Engineer: How does this starting design, an 85-residue minibinder, sit on its target, a bacterial HicB-like antitoxin domain-containing protein?

Target: MLKSLLPIMIEKDEDGVYVVECPVFSGCYSQGKTMDEALKNIKEVITICLEEKENKKILKDYHPKELSFLTLSYA

Starting design: SIISFIFITNSDLDEAGTYTVRFIFLDEDELEALFEGDPNNSISADITVPAGEDVFIEAERDGDTLTMRVYDSNGNELDVPARVQ

Co-folded model of the target and the binder:
Amino acid sequence: MLKSLLPIMIEKDEDGVYVVECPVFSGCYSQGKTMDEALKNIKEVITICLEEKENKKILKDYHPKELSFLTLSYA
Amino acid sequence: SIISFIFITNSDLDEAGTYTVRFIFLDEDELEALFEGDPNNSISADITVPAGEDVFIEAERDGDTLTMRVYDSNGNELDVPARVQ
């Protein structure tokens, strides 16, 4: 079986809501009032995304050696 | 300070997985460093996620200081060697 590590991007907005996204799949995002809720919700969205044949193929081919995240402070 | 959060989930119930994870924090006036090679404002580590588990990663730039904190799914901080460049 192939490796199934998925990155989840996490933001906390000014109202304290956690907004989460799995960038591997198109449209794969969710939110929650707590970190635990947001993570539970995004895992459910991932499960739904993986019902699509296209997304199953994407996951099968997903083998990055390194994940790099650039945060740019922009005026 | 600037903080970046990511979460890595491993749906493989049988095997752990490892990624090299790097965070790069640049101001607009530091962008030219990207065109000349690796910037000096990055922090990286090899992150191992146990089978069926999750890992939470927090990286922060505060002035000239870069830090990384890694937590398991129970919220316990892990001792992961980080490399600053």

Analyst: Two binder strands pair with target strands through backbone hydrogen bonds. The first runs along target L6 to I10, and the second along target K65 to S73. Binder side chains gather around target L5 and F69, while binder R22 and D54 form salt bridges with target E66 and K43, respectively. All structures and outcomes here are computed, not measured.

Engineer: The first step is F7->W/Y19->E/F56->Y. Binder F7 touches target I8, I10, L39 and K43, Y19 touches target L5, P64 and L67, and F56 meets target I10. Does binding get worse or better?

Analyst: Worse than the start, most likely, with no reliable pose predicted. Tryptophan may be too bulky, or glutamate may dislike nonpolar neighbours, but the swaps can't be separated.

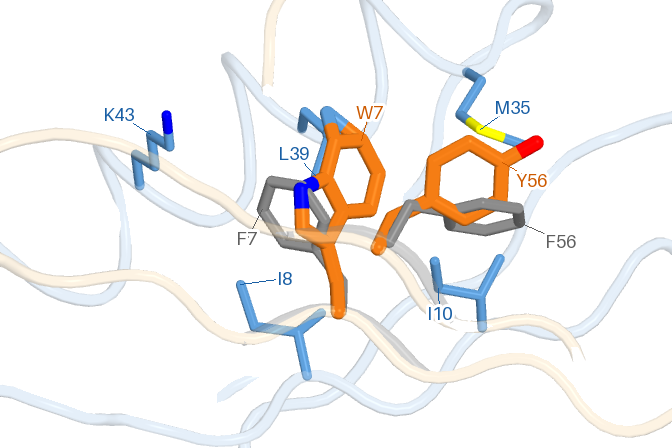
F7->W/F56->Y near target I8, I10 and L39, with old side chains gray, new ones orange and target residues blue. The close-ups each come from a single predicted structure, whose polar contacts are dashed; a bond that most other predictions lack is treated as absent in the text.

Engineer: Binder V21 rests on target F69, D27 grazes target L72 and S73, and D54 pairs with target K43. Does V21->L/D27->L/D54->K reduce affinity?

Analyst: Yes, predicted affinity decreases, and the pose is uncertain. One plausible cost is trading a salt bridge for two facing positive charges.

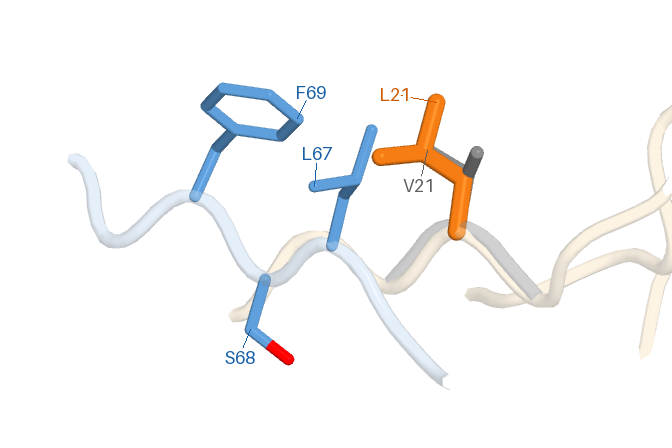
V21->L, overlaid on the earlier pose, beside target L67, S68 and F69.

Engineer: Suppose someone swaps in I6->V, where the binder's first strand meets target F69. Is that an upgrade?

Analyst: No, more of a wash in the predictions. Valine still reaches F69, so the lost methyl group seems to matter little here. The start remains the best design so far.

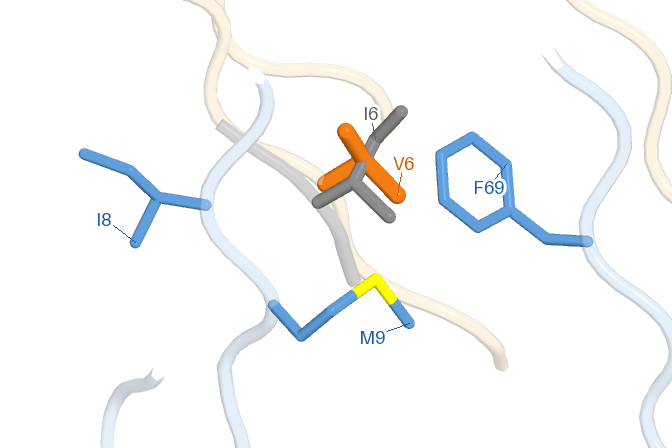
I6->V beside target I8, M9 and F69.

Engineer: What does Y19->T/V21->K/D27->H do to affinity? Binder Y19 hydrogen-bonds to target L5's backbone, V21 touches target F69, and D27 skims target L72 and S73.

Analyst: It is predicted to reduce it, leaving no dependable pose. Lysine may be costly to bury against F69, though it isn't tested alone.

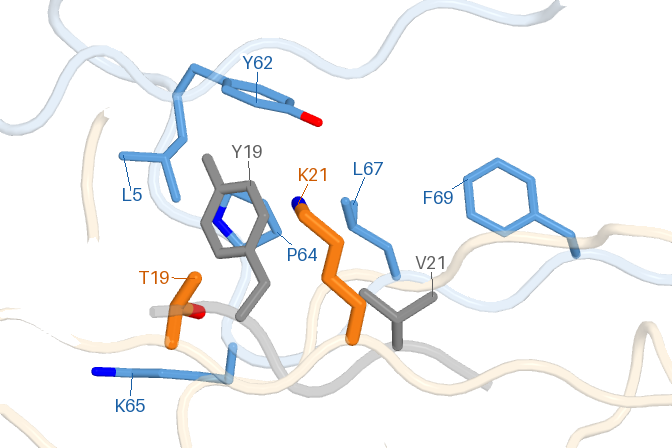
Y19->T/V21->K, overlaid on the earlier pose, near target L5, L67 and F69.

Engineer: Binder F7 sits against target I8 and L39, T9 pairs with target L6's backbone, and T18 brushes target L5. Does F7->L/T9->D/T18->F raise, lower or preserve binding?

Analyst: It lowers predicted binding, and the placement is unclear. Aspartate generally suits strands poorly and might disturb the pairing, but any of these swaps could contribute.

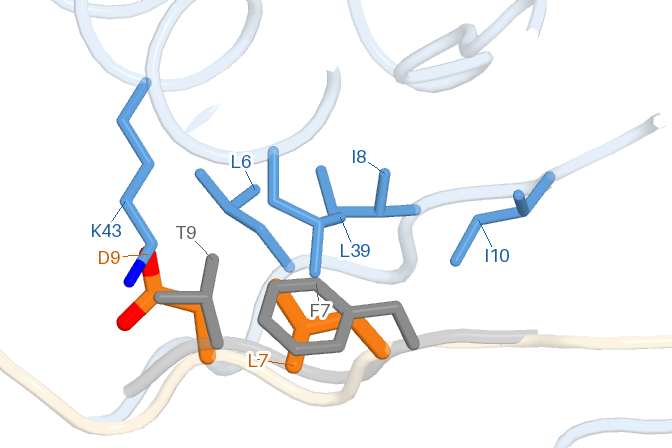
F7->L/T9->D near target L6, I8 and L39.

Engineer: Is binding worse or better with F5->Y/I8->V/R22->E? Binder F5 touches target I10, binder I8 touches target L5, and R22 bridges to target E66.

Analyst: Probably worse, as modelled, with no convincing complex. Glutamate would face the negative E66, so repulsion is a reasonable suspect.

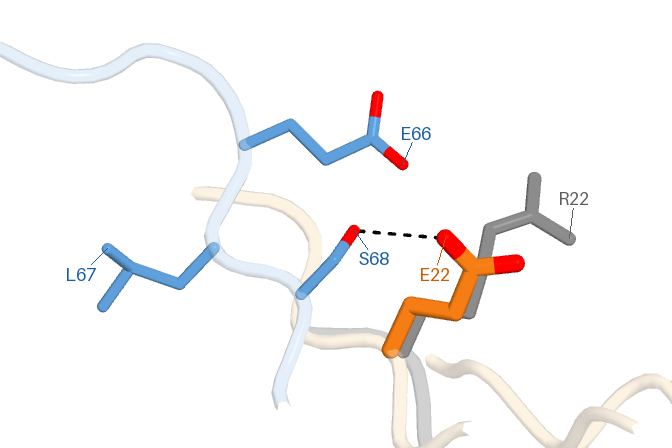
R22->E beside target E66, L67 and S68.

Engineer: Binder I24, L31 and V49 contact target L70, L72 and L5, respectively. Does I24->F/L31->P/V49->A reduce affinity?

Analyst: Yes, computed affinity seems to fall, and no pose is trustworthy. Proline may disrupt the binder's helix, while the other size changes could spoil the fit.

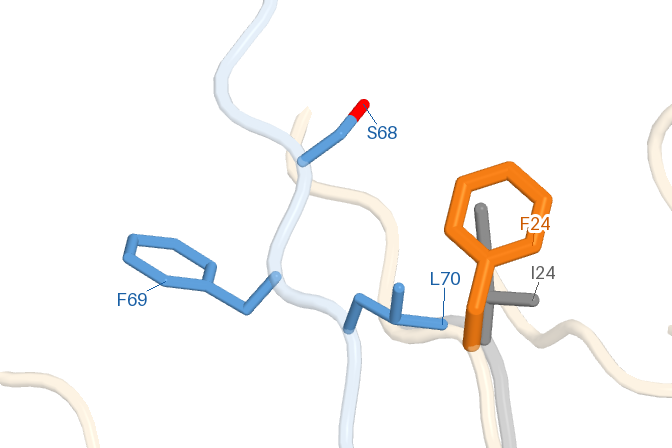
I24->F beside target S68, F69 and L70.

Engineer: Binder Y19 lies against target L5, P64 and L67, D27 is near target L72, and E28 hydrogen-bonds to target S73 and A75. Would Y19->Q/D27->T/E28->S be an upgrade?

Analyst: No, a predicted downgrade, without a settled pose. Glutamine may cover that nonpolar patch poorly, though the cause remains open.

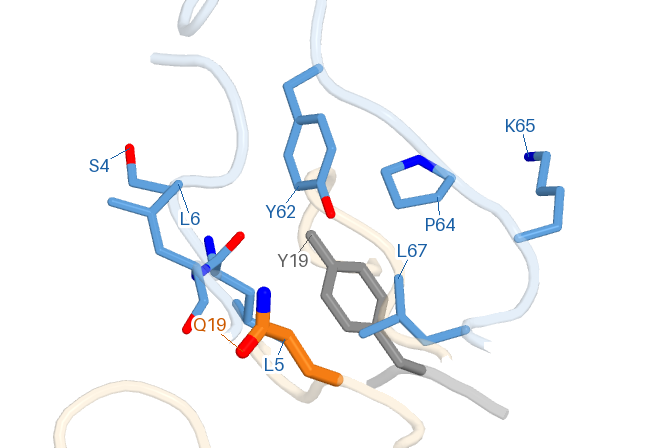
Y19->Q, overlaid on the earlier pose, near target L5, P64 and L67.

Engineer: On the binder's second strand, G17 hardly reaches target L5, while T20 touches target E66 and bonds to the backbone of K65 and L67. What does G17->L/T20->Y do to affinity?

Analyst: It leaves predicted affinity about the same, so neither swap is kept. Leucine reaches target K3, S4 and L5, but tyrosine loses the K65 bond, perhaps cancelling any benefit.

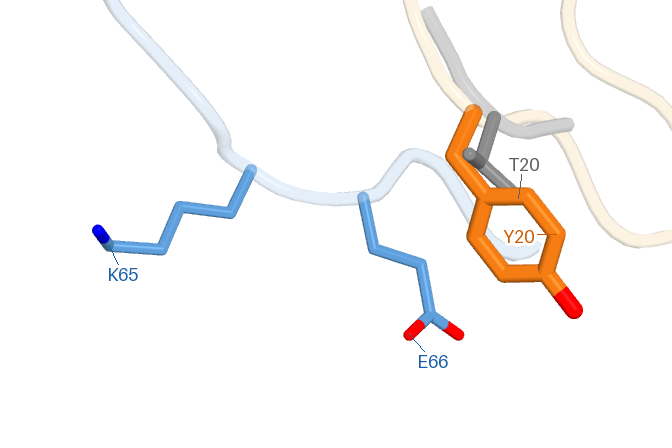
T20->Y beside target K65 and E66.

Engineer: L31, in the binder's helix, leans on target L72. Tell me whether L31->R raises, lowers or preserves binding.

Analyst: It roughly preserves modelled binding. Arginine still touches L72, probably through the nonpolar stretch of its side chain. The start is still the best design so far.

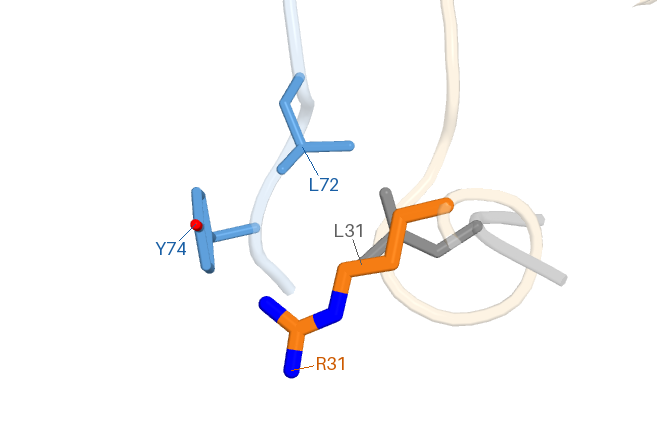
L31->R beside target L72 and Y74.

Engineer: Does binding get worse or better with F7->L alone, replacing the ring against target I8, I10, L39 and K43?

Analyst: Far better, the predictions say, making this the best design so far. Leucine keeps the backbone bond to target I8 and touches I8 and L39, while binder T9 now nestles against target L6. A smaller side chain may let the strands sit closer. That points to T9->D or T18->F as the earlier trouble.

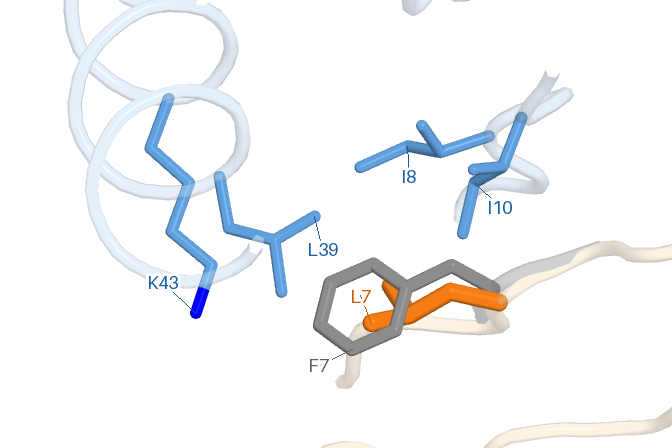
F7->L among target I8, I10, L39 and K43.

Engineer: With that leucine carried forward, does N10->D reduce affinity? Binder N10 lies against target L5.

Analyst: Yes, predicted affinity drops sharply, and the pose becomes unreliable. The side chains are similar in size, so the new charge or the lost hydrogen-bond donor is the likely cause.

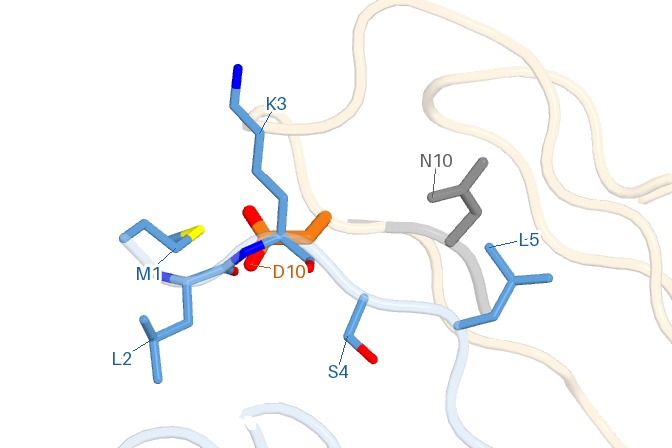
N10->D, overlaid on the earlier pose, near target K3, S4 and L5.

Engineer: Suppose the step is G17->M/T20->K, where binder G17 grazes target L5 and T20 contacts target E66. An upgrade?

Analyst: No, a computed downgrade. Methionine reaches target K3, S4 and L5, lysine keeps threonine's contacts, and binder V49 gains contact with target L5. These contacts don't explain the loss.

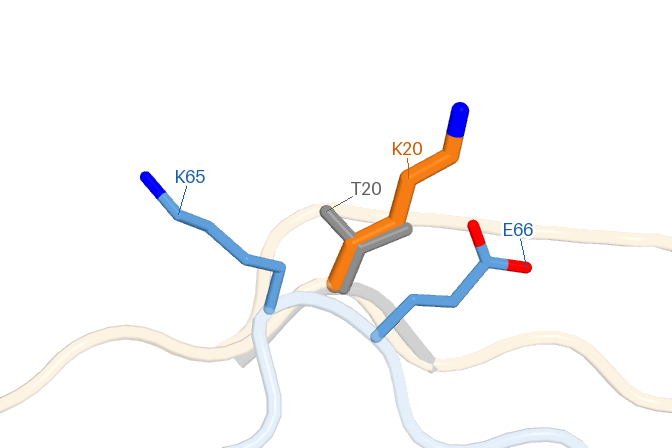
T20->K beside target K65 and E66.

Engineer: Binder F5 now touches target I10 and M35, N10 meets target L5, and V21 meets target F69. What does F5->I/N10->H/V21->A do to affinity?

Analyst: It greatly reduces expected affinity, with no credible pose. Alanine may leave a gap at F69, and position 10 may again miss its asparagine.

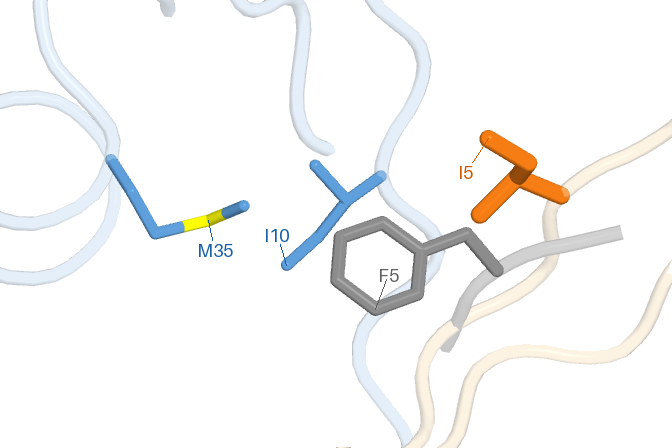
F5->I beside target I10 and M35.

Engineer: Does V21->N/R22->L raise, lower or preserve binding? Binder V21 covers target F69, and R22 contacts target E66 and S68.

Analyst: It lowers predicted binding greatly, leaving the placement unresolved. Leucine cannot form the salt bridge, and asparagine puts a polar group against an aromatic ring, so both may hurt.

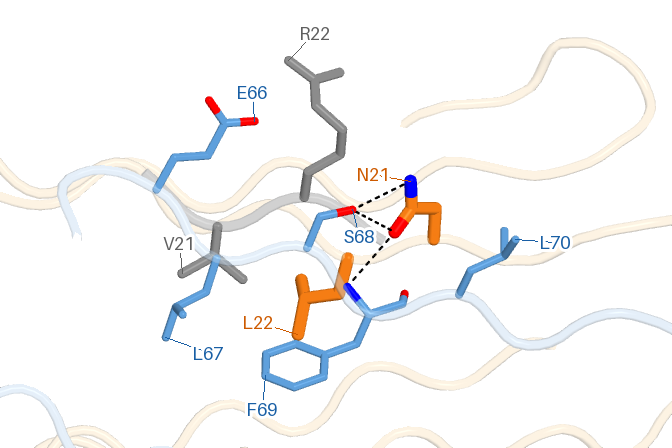
V21->N/R22->L near target E66, S68 and F69.

Engineer: F5->R/Y19->V replaces one binder ring on target I10 and M35 and another on target L5, P64 and L67. Worse or better?

Analyst: Better, most likely, and on that prediction it becomes the best design so far. Arginine keeps only the backbone bond to target I10. Valine loses tyrosine's hydrogen bond but touches target L5, E66 and L67, and binder V49 gains contact with L5. A compact, nonpolar strand former may suit position 19, though neither swap is isolated.

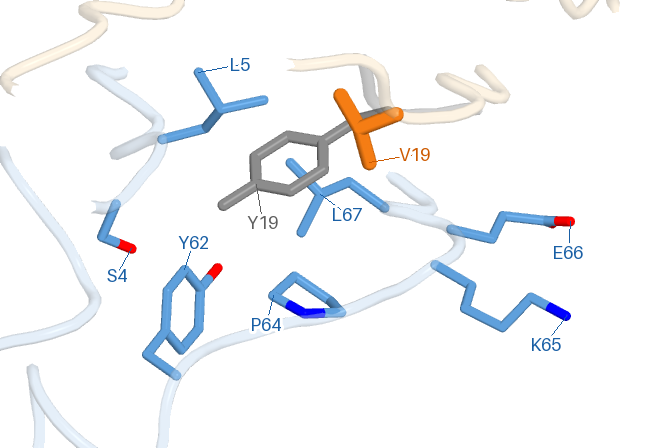
Y19->V near target L5, E66 and L67.

Engineer: On this background, does I6->V reduce affinity? Binder I6 still rests on target F69.

Analyst: No, predicted affinity increases, and the swap is kept. Valine retains F69, binder I8 gains contact with target P7, and binder D14 forms a salt bridge with target K3. The same swap is neutral in the starting design, so its value seems to depend on the surrounding residues.

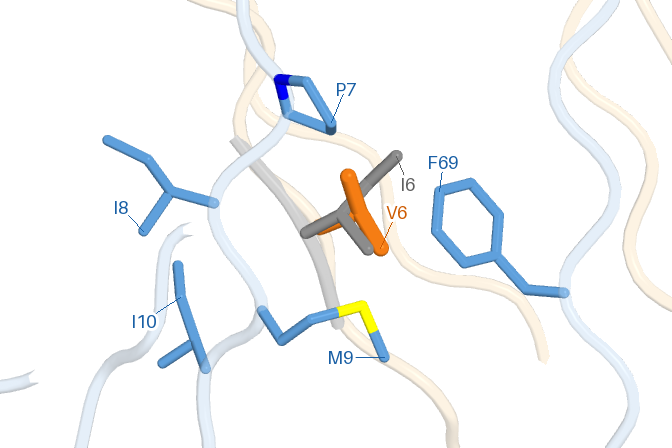
I6->V near target P7, M9 and F69.

Engineer: Binder loop residue S11 hydrogen-bonds to the backbone of target L2 and S4, I24 touches target L70, and F56 touches target I10 and M35. Would S11->L/I24->L/F56->L be an upgrade?

Analyst: Yes, a predicted upgrade, and all three are kept. Binder L11 trades serine's side-chain bonds for contact with target L2, L6 and L59, L24 keeps isoleucine's contacts, and L56 only skims its neighbours. Binder D14's salt bridge and E28's backbone bond to target S73 are lost. Burying L11 may outweigh that, but the credit belongs to the group.

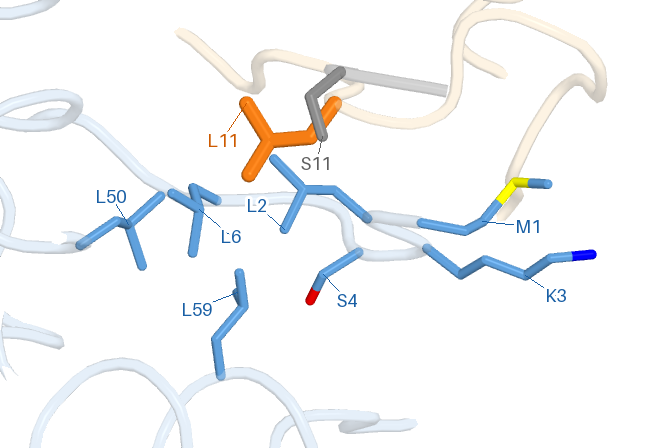
S11->L among target L2, L6 and L59.

Engineer: Which design ranks best overall?

Analyst: The one carrying F5->R/I6->V/F7->L/S11->L/Y19->V/I24->L/F56->L. It has a confidently modelled interface and is predicted to bind far better than the start.

Final design: SIISRVLITNLDLDEAGTVTVRFLFLDEDELEALFEGDPNNSISADITVPAGEDVLIEAERDGDTLTMRVYDSNGNELDVPARVQ

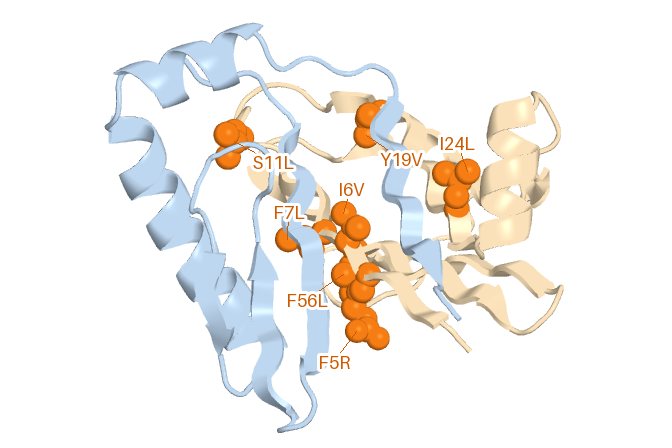
The final complex, with the target pale blue, the binder pale orange and side chains that differ from the start as orange spheres.

Engineer: So what does this target want from a binder?

Analyst: The predictions favor two strands that pair with the target's backbone, around binder positions 5 to 11 and 20 to 26, lined largely with nonpolar side chains. The clearest preference is leucine over phenylalanine at binder position 7, facing target I8 and L39. Valine at 6 helps in the later background. Valine at 19, against target L5 and L67, and leucine at 11, among the target's leucines, are favored as parts of combined swaps. Aromatic rings at binder positions 5, 19 and 56 appear dispensable.

They also favor keeping binder N10 beside target L5, V21 on target F69, and R22 and D54 opposite target E66 and K43. Aspartate at binder position 10 is the clearest thing to avoid. Less certainly, since these swaps come in groups, the predictions discourage replacing V21, breaking either salt bridge, enlarging position 7, placing a polar side chain at 19, or putting proline in the helix.